Biochemist: A methionine sits on a helix of our target, the RNA 2',3'-cyclic phosphodiesterase from Nannocystis, with acidic residues on either side, and a 92-residue minibinder lays its strands across it.

The target sequence is: MPRLFIGIDLPEGVDDHLEMMCYGLPEARWEGADKFHLTLRFIGEVDGRVHREIVDALQELDSPSFMLGLKGMGVFPPRGVPTSVWAGLADPGPVIALRQKVDACLRKVPDVPPDPRKFTPHVTIARVGDCELDDVMVYLTEHALMRTELFPVERVLLFSSTKTHRGSAYRIEAAFPLRPV

The starting binder is: DDNEFMLLVVEDRQGNPKLIVLLFRGKLYVKRPGEKKKILEVKPDEAREAKKLMEEAEKELAENKDSSDEVIKQIIQKYADKLNELIKRIEQ

A model of the two together, with the target as the first chain:
Amino acid sequence: MPRLFIGIDLPEGVDDHLEMMCYGLPEARWEGADKFHLTLRFIGEVDGRVHREIVDALQELDSPSFMLGLKGMGVFPPRGVPTSVWAGLADPGPVIALRQKVDACLRKVPDVPPDPRKFTPHVTIARVGDCELDDVMVYLTEHALMRTELFPVERVLLFSSTKTHRGSAYRIEAAFPLRPV
Amino acid sequence: DDNEFMLLVVEDRQGNPKLIVLLFRGKLYVKRPGEKKKILEVKPDEAREAKKLMEEAEKELAENKDSSDEVIKQIIQKYADKLNELIKRIEQ
């Protein structure tokens, strides 16, 4: 079964900006322009009934639209040898507030338990577990000043992810508009 | 500790980099405009000194976020100079 997650897609200009950063790190597994996104909430594998309940619950989402920009670089794990590199946010406050509203909707779906993990909003650029450590650190210095234009976030998406031999394939299952401001 | 990375970016008024320094696991990764990147092995005392400078820079800039452009420029140049002096000593 495909895995579900809730997230925000990025406009073409921001995807292009991030795609231009996908070089110069040997052995990196780049996310690629078709897959850049900000995950709000991971859900995992669910059956068709639970999938429909999630869609119904998110119809209740009532949260304002906002402007978002990407800024800076980071890694996971935050301590130890990195396995991924990511772009951060200029102002994470509205995204954190949106995640809280999404969680409130999902509390209506018993088969989707709360996620206890700390929410660190980010956009994954590459998997770097197979890279030489020095190469990863140099890459971070090369892109330390990364930032994008501000763009409107006007909807939340329900994605499905299917693992293929070339990596994950994502599909938009549903879209939920945010309130215009 | 040495599993925590620290990154300091020193830029001019236009947002162009003047100095980028990253400290991680006993190494200092240094980039300047127009120069090849440097990867320096640092001794524990050198790592502590670099970390202290980077922390002091962040603190002083935060304390002066509402200060004039000239004051902020002076703070940035002060820490760039101190980091450059440390880097020079490490290279010897």

Structural biologist: That is the target's Met137, and the site also includes a loop carrying Arg79 and Gly80. All structures and effects on binding here come from a model's assessment of the interface, not from measurement.

Biochemist: What does Asn3His do in the binder's opening loop?

Structural biologist: It is predicted to weaken binding greatly. Asn3 rests against the target's Gly80, and their backbones share a hydrogen bond. With histidine, the binder cannot be placed reliably, perhaps because the ring fits poorly so near the target's backbone.

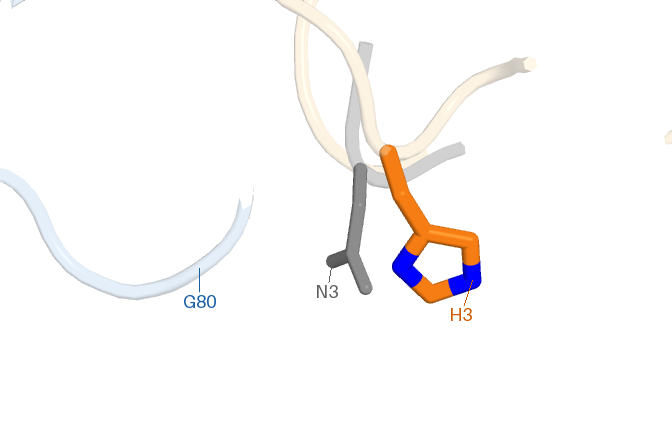
Asn3His beside the target's Gly80, with the old side chain gray, the new one orange and target residues blue. Throughout, dashed lines are the polar contacts of just the one model drawn; the text counts only contacts that most of the models share.

Biochemist: And Phe24Val, on the second strand?

Structural biologist: That design underperforms in silico. Phe24 lies against the target's Leu133 and Met137. Valine probably cannot cover this hydrophobic patch, though its contacts are unknown because the modelled complex is uncertain.

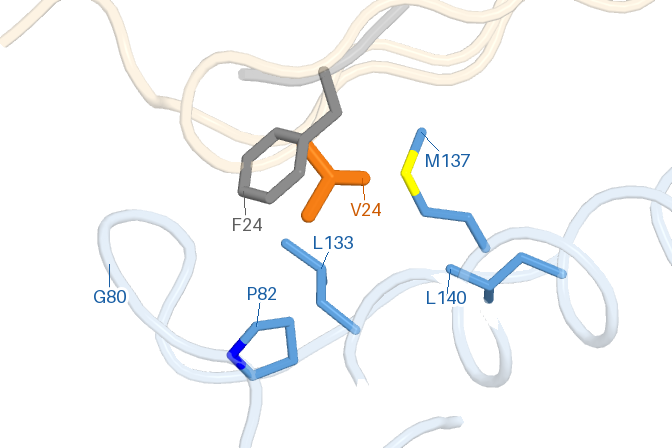
Phe24Val with the target's Gly80, Pro82, Leu133, Met137 and Leu140.

Biochemist: What about the same swap on the first strand, Phe5Val?

Structural biologist: This is predicted to bind much more tightly, and becomes the working design. Phe5 touches the target's Val75, while valine meets both Val75 and Met137. The binder's Glu4, Val9 and Ile20 gain contacts with the target's Arg79, Ala144 and Leu145, respectively, although Asn3 keeps only its hydrogen bond to Gly80. A compact, strand-favoring residue may let the sheet settle closer.

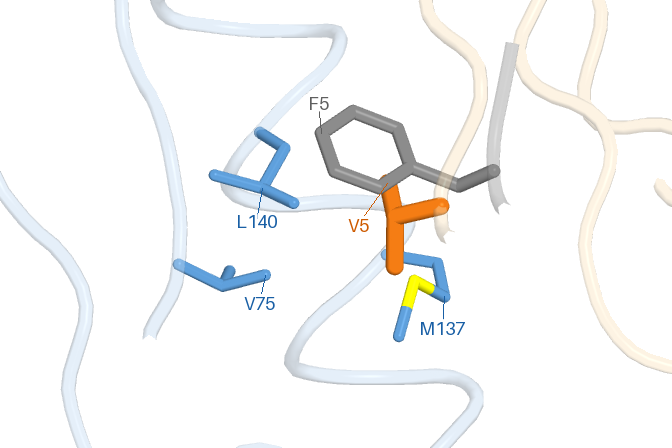
Phe5Val with the target's Val75, Met137 and Leu140.

Biochemist: Next door, how does Glu4Pro fare?

Structural biologist: It is far inferior by the score. Proline still touches the target's Arg79 but cannot form glutamate's salt bridge to it. The binder's Ile20 and Arg25 also lose touch with the target's Leu145 and Gly80, so a stiffened loop may add to the cost of the missing charge.

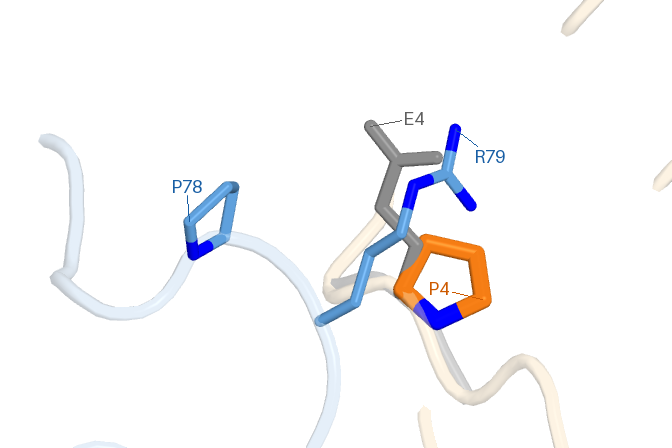
Glu4Pro beside the target's Pro78 and Arg79.

Biochemist: What happens with Arg25Asn, in the turn after the second strand?

Structural biologist: The change is predicted to be very harmful. Arg25 leans on the target's Gly80, and asparagine leaves no trustworthy arrangement of the complex. It may be too short to reach that loop.

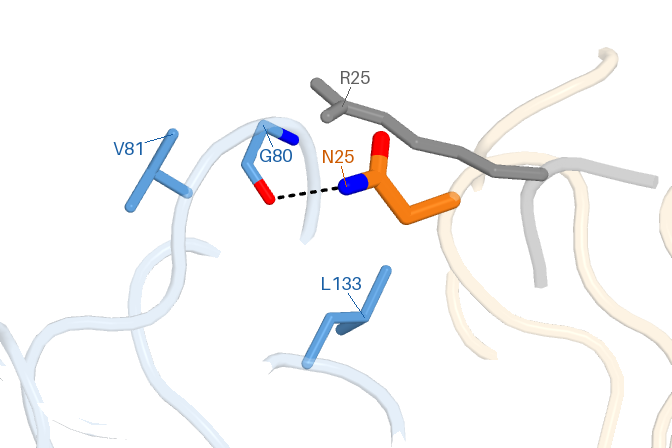
Arg25Asn with the target's Gly80, Val81 and Leu133.

Biochemist: And Arg25Lys, which keeps the charge?

Structural biologist: It also underperforms badly in silico. Lysine gives up the contact with the target's Gly80 and only grazes Val81. Positive charge alone seems insufficient, and arginine's reach and flat tip may matter.

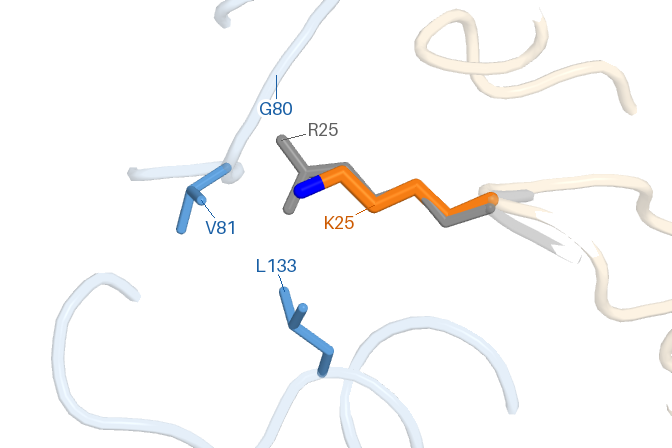
Arg25Lys with the target's Gly80, Val81 and Leu133.

Biochemist: How does Phe24Leu compare with the working design?

Structural biologist: It is predicted to bind far more weakly. Phe24 now touches the target's Gly80 as well as Leu133 and Met137, whereas leucine yields no dependable placement. Leucine is hydrophobic too, which suggests that the ring's size or flatness counts.

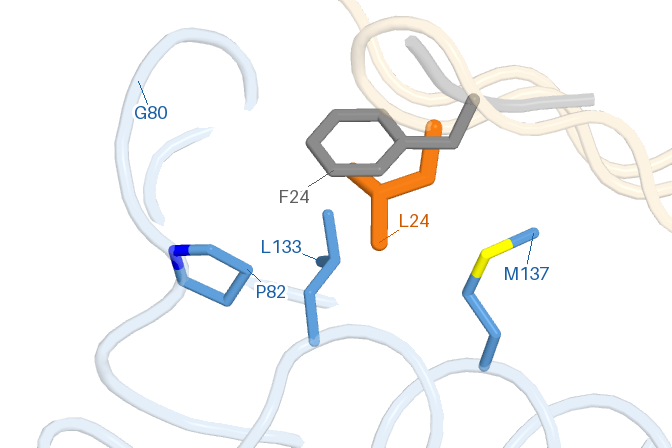
Phe24Leu with the target's Gly80, Pro82, Leu133 and Met137.

Biochemist: What about Ile20Phe, on the same strand?

Structural biologist: By the score, it is much inferior. Ile20 nestles against the target's Thr141, Ala144 and Leu145. Phenylalanine loses Leu145, and the binder shifts. Its Glu11 and Gly15 pick up the target's Lys71, and its Asn3 meets Val81, but its opening loop loses the Asp1 salt bridge and Glu4 packing with Arg79, along with the backbone bond to Gly80. The ring seems too bulky for the original fit.

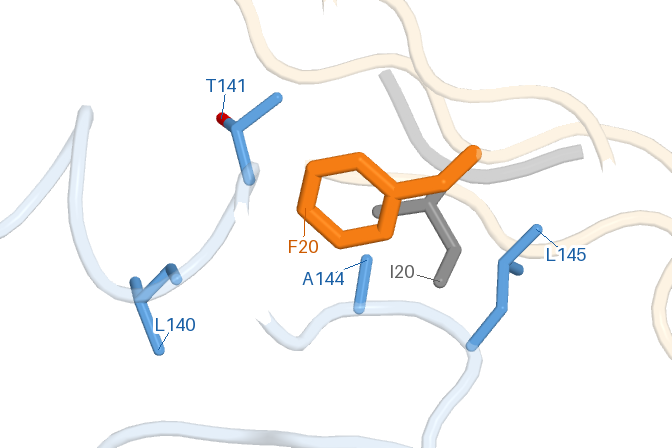
Ile20Phe with the target's Leu140, Thr141, Ala144 and Leu145, the old binder laid onto the new pose.

Biochemist: Back in the opening loop, what does Asn3Tyr do?

Structural biologist: It is predicted to weaken binding sharply. Asn3 has its backbone bond to the target's Gly80, while tyrosine gives no credible complex. As with histidine, a ring may disturb the loop shape that this bond needs.

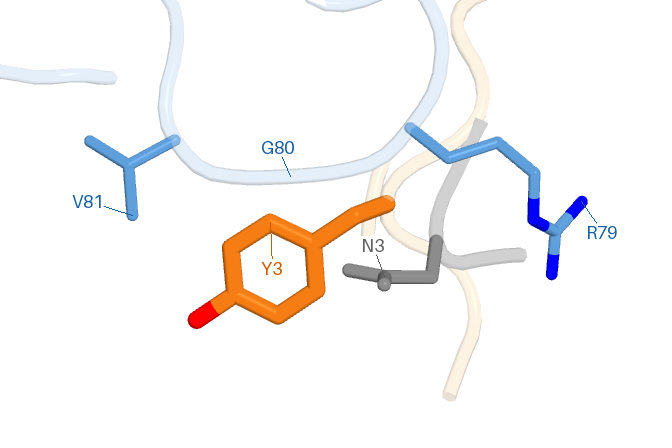
Asn3Tyr beside the target's Arg79, Gly80 and Val81.

Biochemist: And Phe24Ile?

Structural biologist: In silico, it underperforms by a wide margin. The ring's contacts with the target's Gly80, Leu133 and Met137 give way to an uncertain placement. Valine, leucine and isoleucine all fall short, so this patch appears to prefer a broad aromatic face.

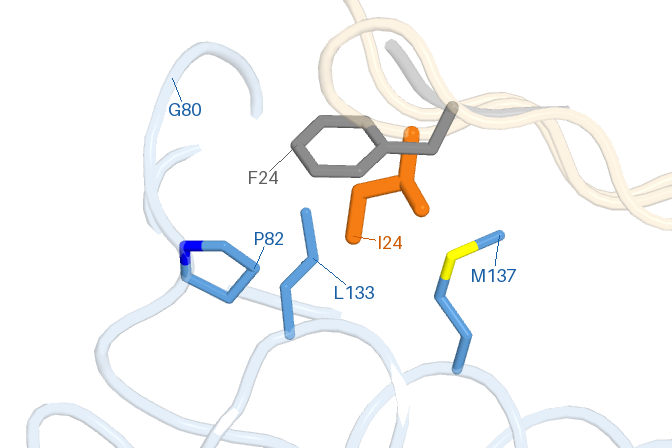
Phe24Ile with the target's Gly80, Pro82, Leu133 and Met137.

Biochemist: What comes of Ile76Val, in the binder's second helix?

Structural biologist: The change is predicted to be helpful, and joins Val5 in the working design. Neither isoleucine nor the smaller valine keeps a consistent contact with the target, so the contacts do not explain the gain.

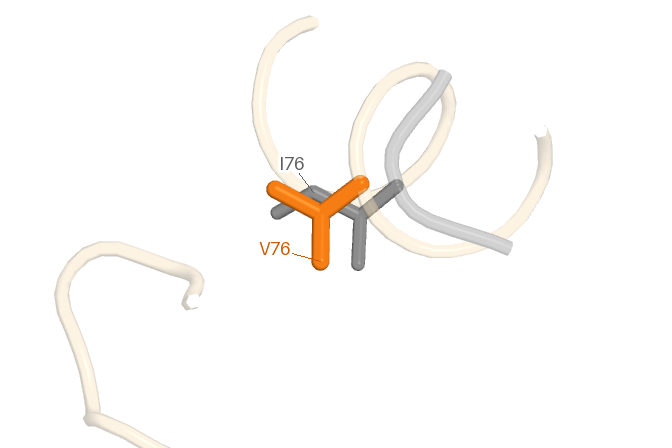
Ile76Val, with no target residue close enough to be drawn.

Biochemist: How about Arg25Pro in the turn?

Structural biologist: That design is predicted to bind much more weakly. Proline keeps the contact with the target's Gly80, and the binder even adds packing from Asp1 to Arg79 and from Phe24 to Val136 and Leu140. However, its Glu4, Val5 and Ile20 stop packing against the target's Arg79, Met137 and Ala144, respectively. Touching Gly80 is apparently not enough, and a rigid turn may alter how the sheet sits.

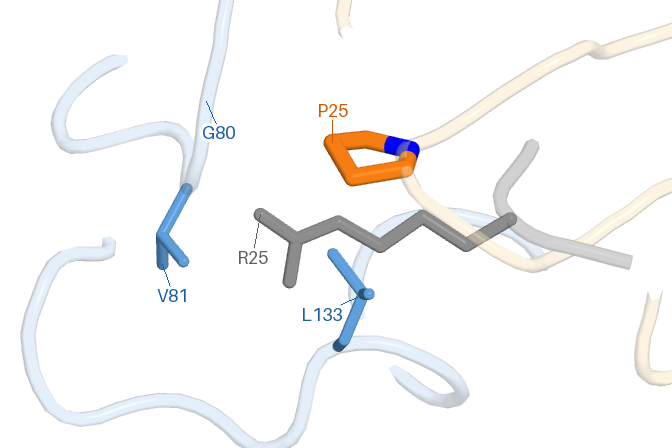
Arg25Pro with the target's Gly80, Val81 and Leu133.

Biochemist: What does a polar change, Ile20Asn, do?

Structural biologist: It is predicted to be very harmful. Asparagine hydrogen-bonds to the backbone of the target's Thr141 and still touches Ala144, but loses isoleucine's packing against Thr141 and Leu145. The binder's Ile39 gains the target's Val138, while losses elsewhere include Val5's backbone bond to the target's Pro78. Taken with phenylalanine, this suggests that the spot suits a medium-sized hydrophobic group.

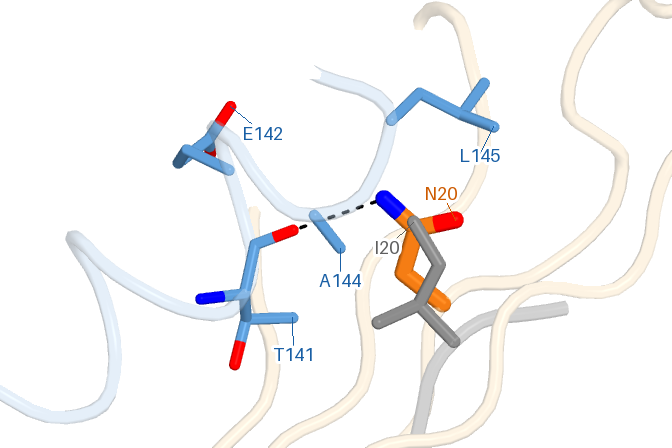
Ile20Asn with the target's Thr141, Glu142, Ala144 and Leu145.

Biochemist: And Asp1Gly, at the binder's tip?

Structural biologist: It is far inferior by the score. Asp1 forms a salt bridge with the target's Arg79, and with glycine the binder's position is in doubt. Losing the charge and adding flexibility may unmoor this end.

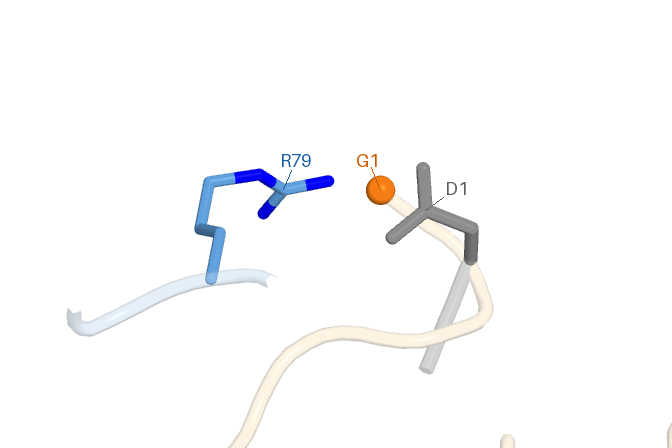
Asp1Gly beside the target's Arg79, the variant laid onto the earlier design's pose.

Biochemist: What about Lys37Val, in the loop before the fourth strand?

Structural biologist: It is predicted to strengthen binding, and is kept. In the working design, Lys37 touches only the target's Val138, whereas valine also meets Thr141 and Glu142. The binder's Tyr29 and Ile39 close onto Val138, and its Lys31 gains a salt bridge with Glu142, although Leu22 and Phe24 let go of the target's Thr141 and Gly80. A short nonpolar group probably fits this helix surface more snugly than flexible lysine.

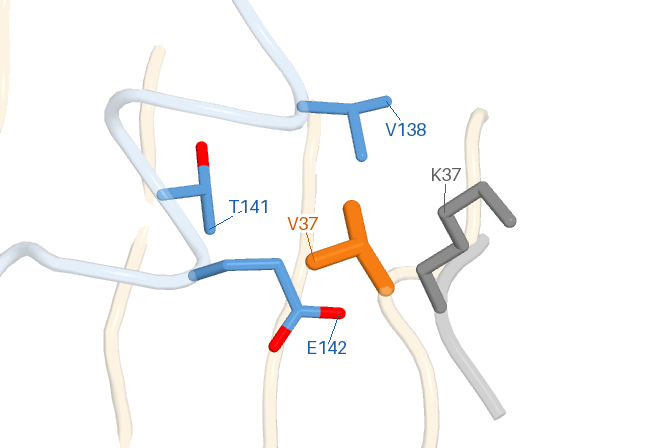
Lys37Val with the target's Val138, Thr141 and Glu142.

Biochemist: Which design ranks highest overall?

Structural biologist: The one combining Phe5Val, Ile76Val and Lys37Val, which far outperforms the starting binder in silico. Its sequence is: DDNEVMLLVVEDRQGNPKLIVLLFRGKLYVKRPGEKVKILEVKPDEAREAKKLMEEAEKELAENKDSSDEVIKQIVQKYADKLNELIKRIEQ

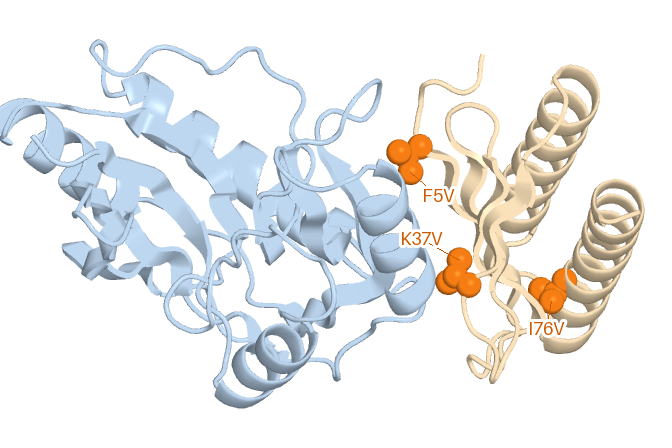
The whole final complex, with the target pale blue, the binder pale orange and the side chains changed by Phe5Val, Lys37Val and Ile76Val as orange spheres.

Biochemist: So what does this target want from a binder?

Structural biologist: The predictions favor a hydrophobic sheet face with closely matched side-chain sizes. That means small Val5 against the target's Val75 and Met137, aromatic Phe24 over Leu133 and Met137, medium-sized Ile20 at Thr141, Ala144 and Leu145, and compact Val37 at Val138. The binder's Leu7, Val9, Leu22 and Tyr29 extend that face, though no change tests them.

Around the rim, they favor complementary charges, with the binder's Asp1 and Glu4 facing the target's Arg79. Its Lys27, Lys31 and Glu11, also untested, pair with the target's Asp134, Glu142 and Arg147. Near the target's Gly80, the predictions prefer keeping the binder's Asn3 and Arg25. They argue against rings at binder positions 3, 5 and 20, asparagine at 20, smaller aliphatic groups at 24, proline at 4 or 25, and removing either acid that faces Arg79.